Target, a PadR N-terminal domain-containing transcription regulator from a Candidatus Aenigmatarchaeota archaeon: MQREMYGTIFPLERGVSREEERRLVNELLDFIILSELYRGRMHGYALMKNIKRKFGYNPGTSRVYPTLWQLERKGYITSERIEANGRLRRVYELTKRGRLIFSFISRELESMLRKMKSISPAEKWYRRLLLDTSNFSLKG

Starting design, a 91-residue minibinder: DEELEEYEELAFQAADLFFDFKFKLEEKVESGEKEITEEDEELLEFGNKLSAIVDKMQILGNKEGIEKARKEISIEELKEFVKALDKKLKE

Structure prediction before any mutation:
Amino acid sequence: MQREMYGTIFPLERGVSREEERRLVNELLDFIILSELYRGRMHGYALMKNIKRKFGYNPGTSRVYPTLWQLERKGYITSERIEANGRLRRVYELTKRGRLIFSFISRELESMLRKMKSISPAEKWYRRLLLDTSNFSLKG
Amino acid sequence: DEELEEYEELAFQAADLFFDFKFKLEEKVESGEKEITEEDEELLEFGNKLSAIVDKMQILGNKEGIEKARKEISIEELKEFVKALDKKLKE
């Protein structure tokens, strides 16, 4: 299998592409940035390095900085230029509102995932019935 | 290696300042407070190039990536750009 793919093309070997993963990171970039800043204030360079380390993908300055700008205008983060090692750097941190919003979204996402995985008592009974009748569940 | 680390830090400082300048410039133009000058356009063009180079440098994430970036934009050019941006941000 691997040999035939190398013989003609060098495509991705899996169903979920790196492009699809990158799109997910980009779609959730606001939340990811809030998550990083929830752990502590940091400058943009450190933020991008952390995102790449965790997700294997850096959205780039052209996506990260506009997102930071928007989050600050919305009041979820604040920033300050701080001199460190003779260089001015803009350091970002969550506001009180930003911490509340991040905590709320985190709990809601966790709750939604649990609800999507849960089965109602009626569904449990129905699924048990299907397993007892066999073949349908094997296709399932 | 200290020289490569200095380059990397300055490049990210420059990118950080560039986006600060870019968004503030965009706000002033949208409000009608300012019209884009030829100098502003030159800064935007250089900043876009820098942004792309910084992104490539971070993708590689090693000293070779910094060396490649240095060949496209010198440390002297970065210093000049940072100085120009500092001046514009004080206006």

The target's site has a helical face bearing Y45, M48, K52, T61, Y65, P66 and W69, beside strands bearing R81, R87, R89 and R90. Binder helix 1 runs across both regions, while helix 2 and the following loop lie near the target's T61 and K52. All structures and binding effects described here come from computational prediction, not from experiment.

Problem. What does Q13D/A14S, in helix 1, do to the starting design?

Solution. The pair scores above the start and becomes the working design. Binder Q13 only rested against the target's R87, whereas D13 forms salt bridges with both R87 and R89. Position 14 makes no lasting contact either way, so the new charge pairing is the likelier cause, though neither edit is tested alone.

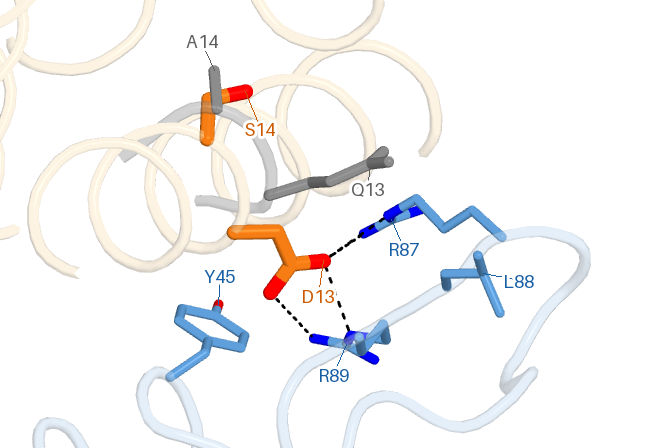
Q13D/A14S near target R87 and R89, with old side chains gray, new ones orange and target residues blue. Dashes in these pictures mark polar contacts in a single prediction; the description keeps to bonds found in a majority of the models.

Problem. What happens when D13E lengthens that side chain?

Solution. The predicted effect is negative, and D13 stays. Glutamate still touches the target's R89 but loses both salt bridges. The charge is identical, so the extra methylene probably puts the carboxylate out of register with the arginines.

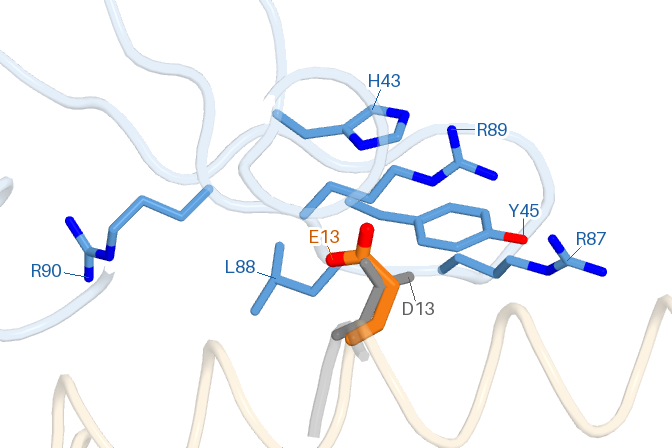
D13E near target R87 and R89.

Problem. How does E8Y/D16L, in helix 1, fare?

Solution. It scores far below the working design and is dropped. Binder Y8 lies against the target's Y45 and M48 but lacks E8's hydrogen bond to Y45. L16 finds nonpolar contact with target G44, T61 and Y65, yet gives up D16's salt bridge to R90 and hydrogen bond to Y92. The added packing apparently cannot replace those polar links.

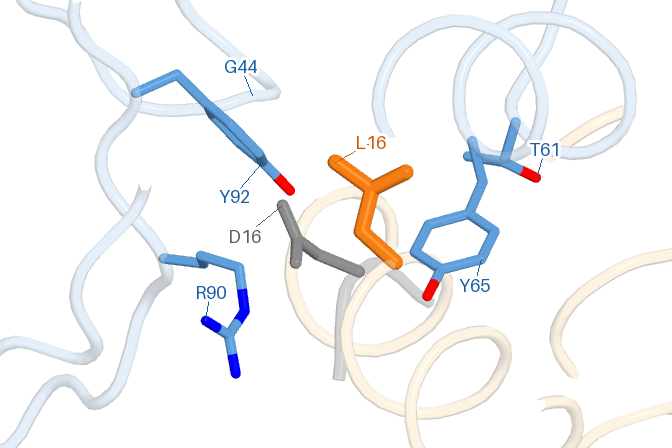
D16L among target G44, T61, Y65, R90 and Y92.

Problem. What comes of L17E, one residue further along?

Solution. This edit is expected to hurt badly, so L17 is kept. The leucine leans on the target's R81, and an acid might seem a natural partner, but the variant cannot be placed on the target with confidence. Perhaps nonpolar contact with the arginine's stem matters here, or leucine supports the binder's fold.

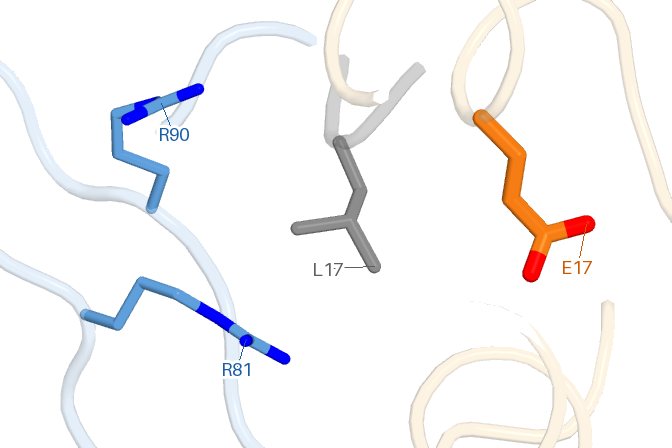
L17E, laid onto the earlier design's pose, near target R81 and R90.

Problem. What is the effect of E9L/E27S, toward opposite ends of helix 1?

Solution. The pair scores about level with the working design and is not adopted. Binder L9 keeps contact with the target's Y45 but loses the salt bridge to R87, and S27 loses the one to R73. These outlying charge pairs seem dispensable.

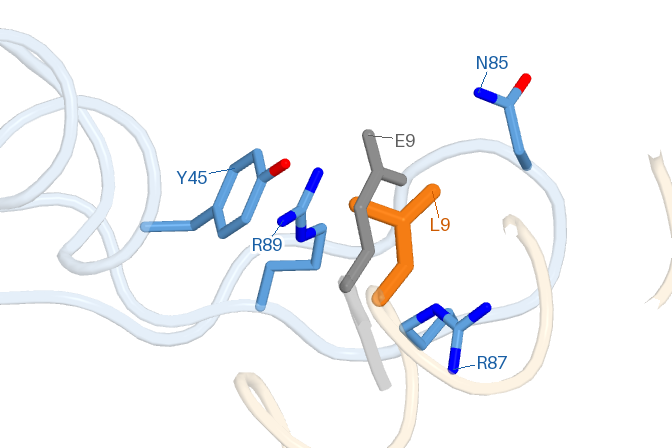
E9L near target Y45, R87 and R89.

Problem. How does F19E/Q58D, in helix 1 and the loop after helix 2, compare?

Solution. It is computed to be unfavorable and is set aside. Binder D58 gains a salt bridge to the target's K52. However, where F19 covered target T61 and Y65, E19 puts a charge against the rings of Y65 and W69, and binder D16 loses its salt bridge to R90. Burying an acid could be costly, but this trial cannot separate the edits.

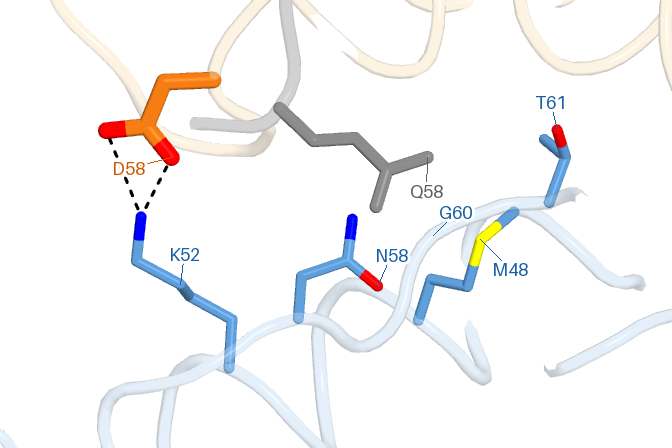
Q58D near target M48, K52 and N58.

Problem. What follows from E9R/D55G, in helices 1 and 2?

Solution. The predicted effect is strongly negative, with no reliable placement of the binder, and the pair is discarded. Binder R9 would bring positive charge toward the target's R87. Glycine removes the side chain with which D55 hydrogen-bonds to target T61, and may loosen helix 2. Either could be responsible.

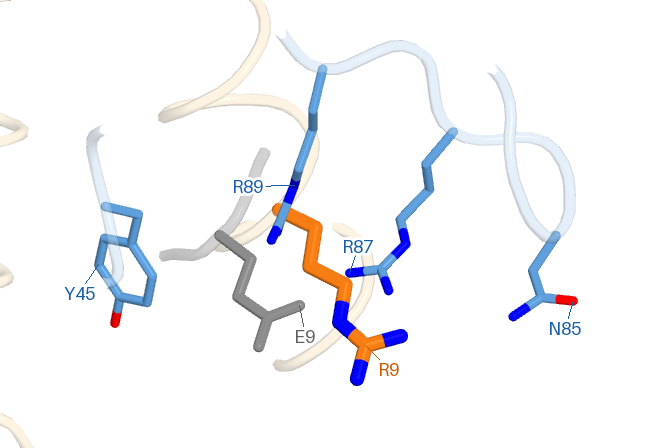
E9R near target Y45, R87 and R89.

Problem. What does E9V/F19L do within helix 1?

Solution. It scores far below the working design, which stands. The binding arrangement is too uncertain to read contacts from. Valine is a poorer helix former than glutamate, and leucine may cover the target's T61 and Y65 less well than phenylalanine, but both explanations are conjecture.

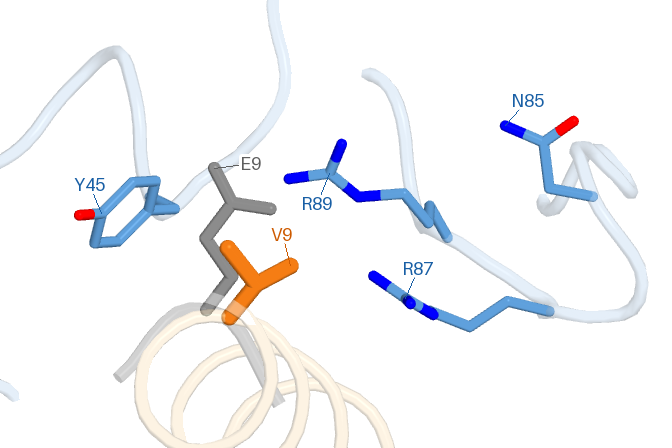
E9V near target Y45, R87 and R89.

Problem. What about F23L, a turn further along that helix?

Solution. Predicted binding is essentially unchanged, and F23 remains. The binder's ring spans target Y65, P66 and W69, while leucine reaches only W69. A smaller hydrophobic group evidently suffices here.

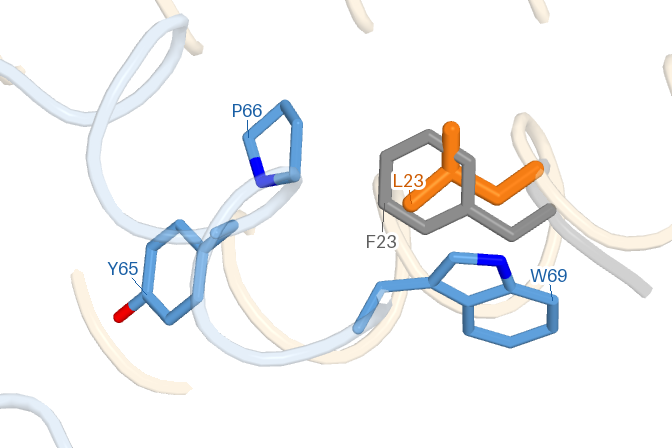
F23L near target Y65, P66 and W69.

Problem. How does A15V/K83D, in helices 1 and 4, turn out?

Solution. The pair is expected to help and joins the working design. Binder A15 only grazes the target's T61 and Y65, whereas valine's extra methyl groups settle against both, plausibly filling a gap. Position 83 has no persistent target contact, although its charge reversal could contribute from a distance near so many arginines.

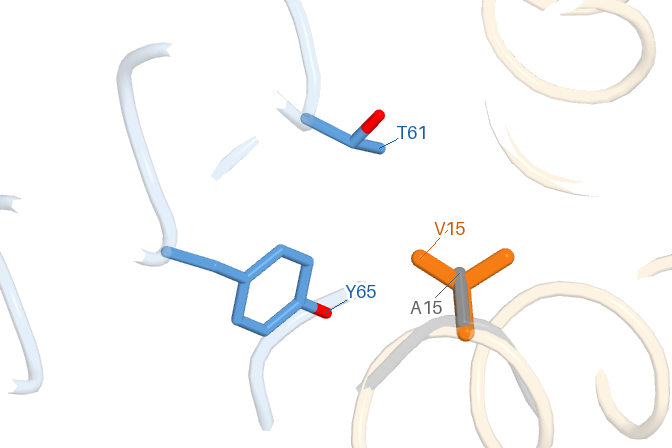
A15V beside target T61 and Y65.

Problem. Where does E9Y/F19I, in helix 1, leave the design?

Solution. It is computed to be highly unfavorable and is rejected. Binder Y9 keeps contact with the target's Y45 but forfeits salt bridges to R87 and R89. I19 touches target Y65 but no longer T61. Since E9L was tolerated in an earlier pair, suspicion falls more on losing F19, though tyrosine's bulk could also matter.

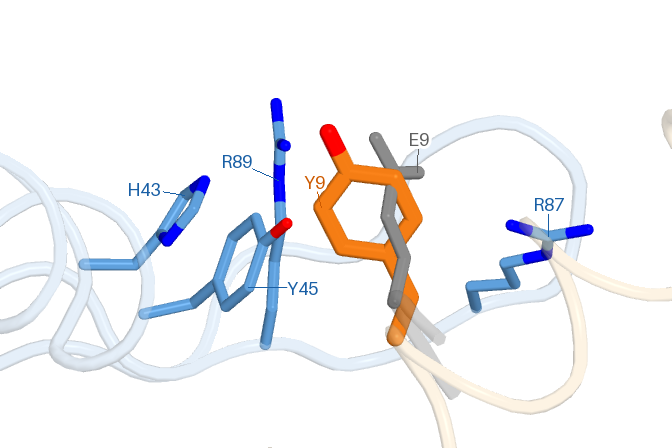
E9Y near target Y45, R87 and R89.

Problem. What results from F12L/D86E, in helices 1 and 4?

Solution. The variant scores below the working design and is not kept. Binder F12 lies against the target's Y45 and M48, but leucine misses M48. E86 also loses the salt bridge that D86 made with target R81. Both edits remove a contact, so the cost may be shared.

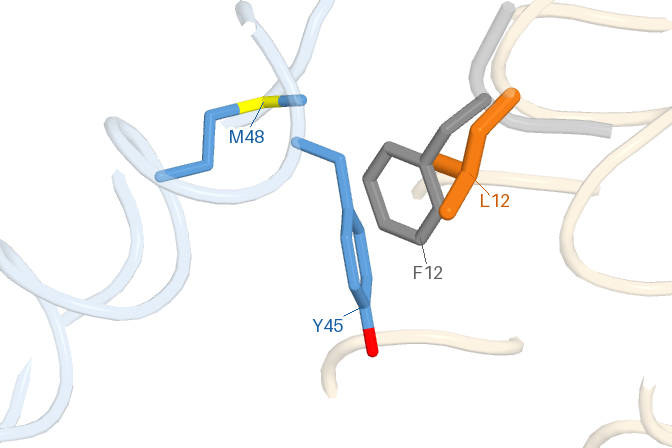
F12L beside target Y45 and M48.

Problem. What is the outcome of E9D/D16I, both in helix 1?

Solution. The predicted effect is sharply negative, and neither edit is retained. The shorter binder D9 still pairs with the target's R87 but no longer reaches Y45 or R89. I16 touches target Y65 and R90 without the salt bridge or the hydrogen bond to Y92, and binder D13 loses its salt bridges too. Both nonpolar replacements of D16 accompany large predicted losses, suggesting that it anchors this polar network.

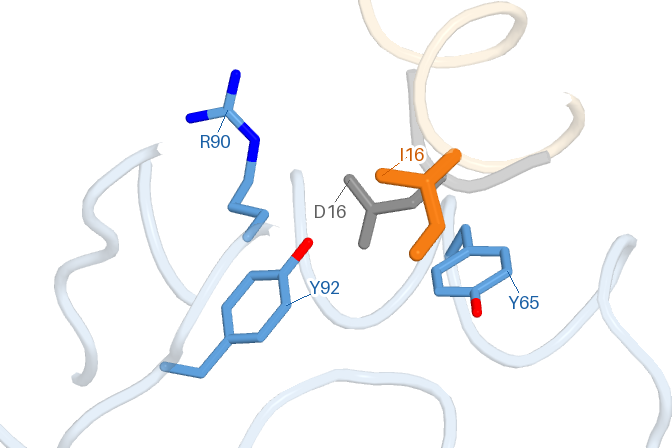
D16I near target Y65, R90 and Y92.

Problem. What does the loop edit Q58D do on its own?

Solution. It is computed to be favorable and enters the working design. Binder D58 keeps the hydrogen bond to the target's N58 and trades a backbone hydrogen bond to K52 for a salt bridge. Neighboring binder I59 gains contact with target Y45 and M48. The charge pair may help seat the loop, and the result points to F19E as the liability in the earlier combination.

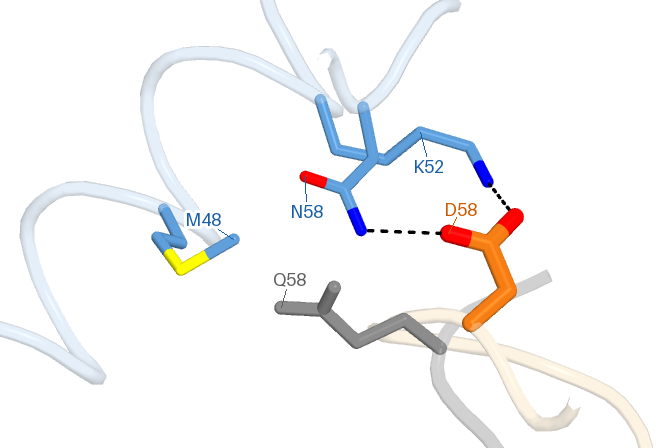
Q58D near target M48, K52 and N58.

Problem. How does E91Q, at the binder's C-terminus, compare?

Solution. The predicted effect is neutral, and E91 stays. Neither side chain holds a contact with the target, so removing this charge seems to matter little.

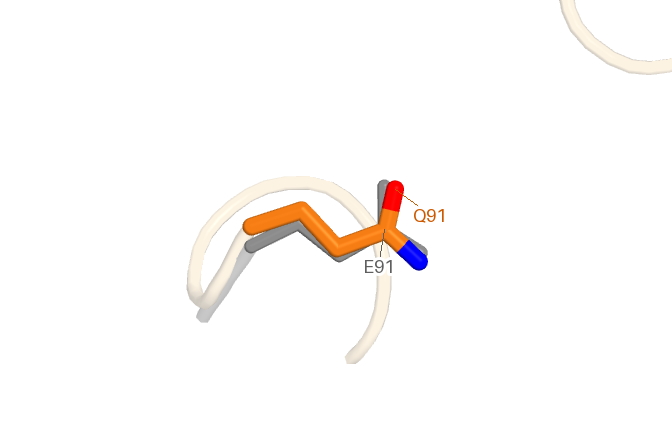
E91Q, with no target residue close enough to draw.

Problem. What happens with L50M/S51D, in helix 2?

Solution. The pair is expected to hurt considerably and is dropped. Binder D51 hydrogen-bonds to the target's T61 just as serine did, and position 50 stays off the interface. Yet binder I59 loses contact with target Y45, M48 and K49. The loop may have shifted, though the local contacts do not show why.

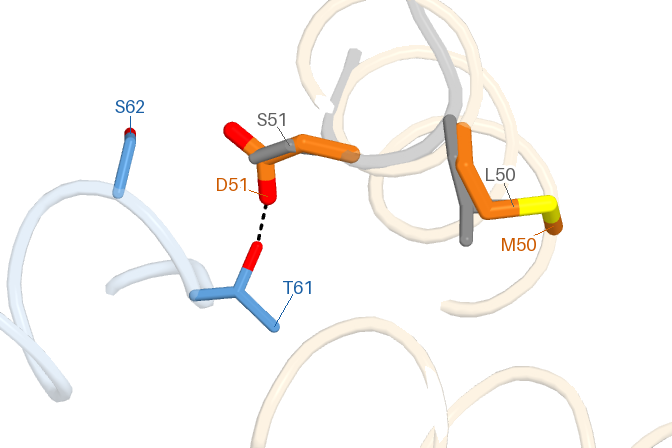
L50M/S51D near target T61 and S62.

Problem. And what of V29K/S51D, in helices 1 and 2?

Solution. It scores below the working design, so both edits are left out. Binder position 29 does not engage the target. D51 again bonds to target T61, but binder D55 loses its hydrogen bonds to that residue. With two unfavorable pairs sharing S51D, a reasonable inference is that a second acid so near D55 unsettles this region.

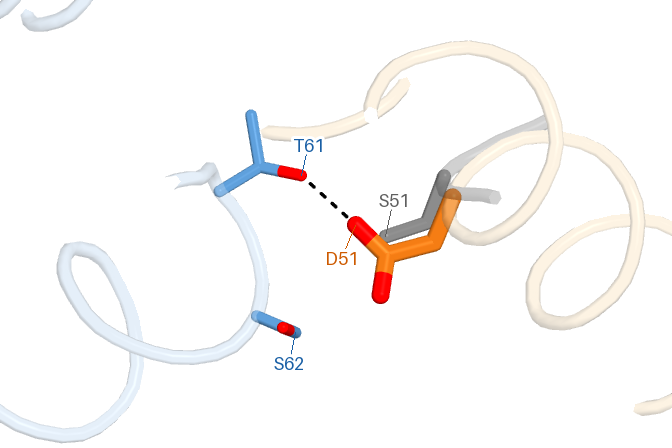
S51D near target T61 and S62.

Problem. What does F21L/G65T, in helices 1 and 3, change?

Solution. The pair scores much the same as the working design and is not taken up. Neither binder position has a lasting target contact before or after, which fits the lack of effect.

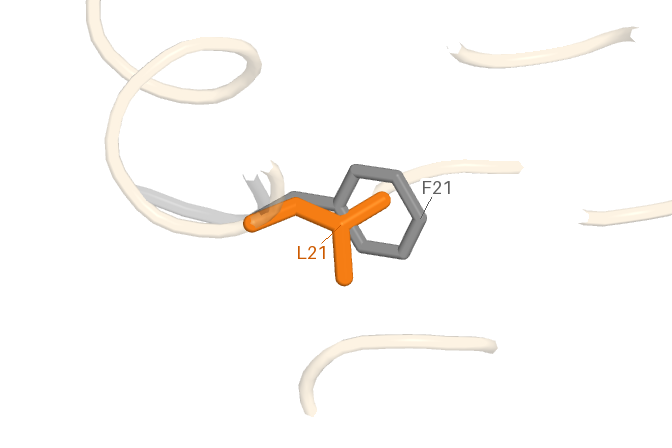
F21L, with no target residue close enough to draw.

The best design overall carries Q13D/A14S/A15V/Q58D/K83D and scores far above the start, with a confidently predicted interface: DEELEEYEELAFDSVDLFFDFKFKLEEKVESGEKEITEEDEELLEFGNKLSAIVDKMDILGNKEGIEKARKEISIEELKEFVDALDKKLKE

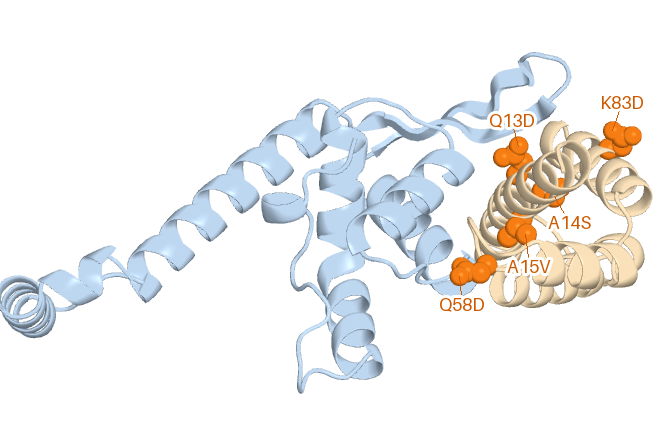
The final complex, with the target pale blue, the binder pale orange and side chains that differ from the start as orange spheres.

For this target, the predictions favor a hydrophobic stripe on helix 1 flanked by well-placed acids. Binder F12 covers the target's Y45 and M48, while V15 and F19 cover T61 and Y65. Binder position 23, facing W69, accepts phenylalanine or leucine. Toward the target's arginines, the preference is for aspartate at binder position 13, pairing with R87 and R89, and at 16, pairing with R90 and bonding to Y92. Across the site, binder S51 and D55 hydrogen-bond to target T61, and D58 pairs with K52. The acids at binder positions 9 and 27 appear less important.

The predictions argue against lengthening binder D13 to glutamate or putting glutamate in place of L17. Less certainly, because the evidence comes from paired edits, they also disfavor a nonpolar residue at 16, aspartate at 51, and replacing F12, F19 or D55. An acid is expected to help where its reach suits a nearby positive charge, but not where it displaces useful nonpolar contact.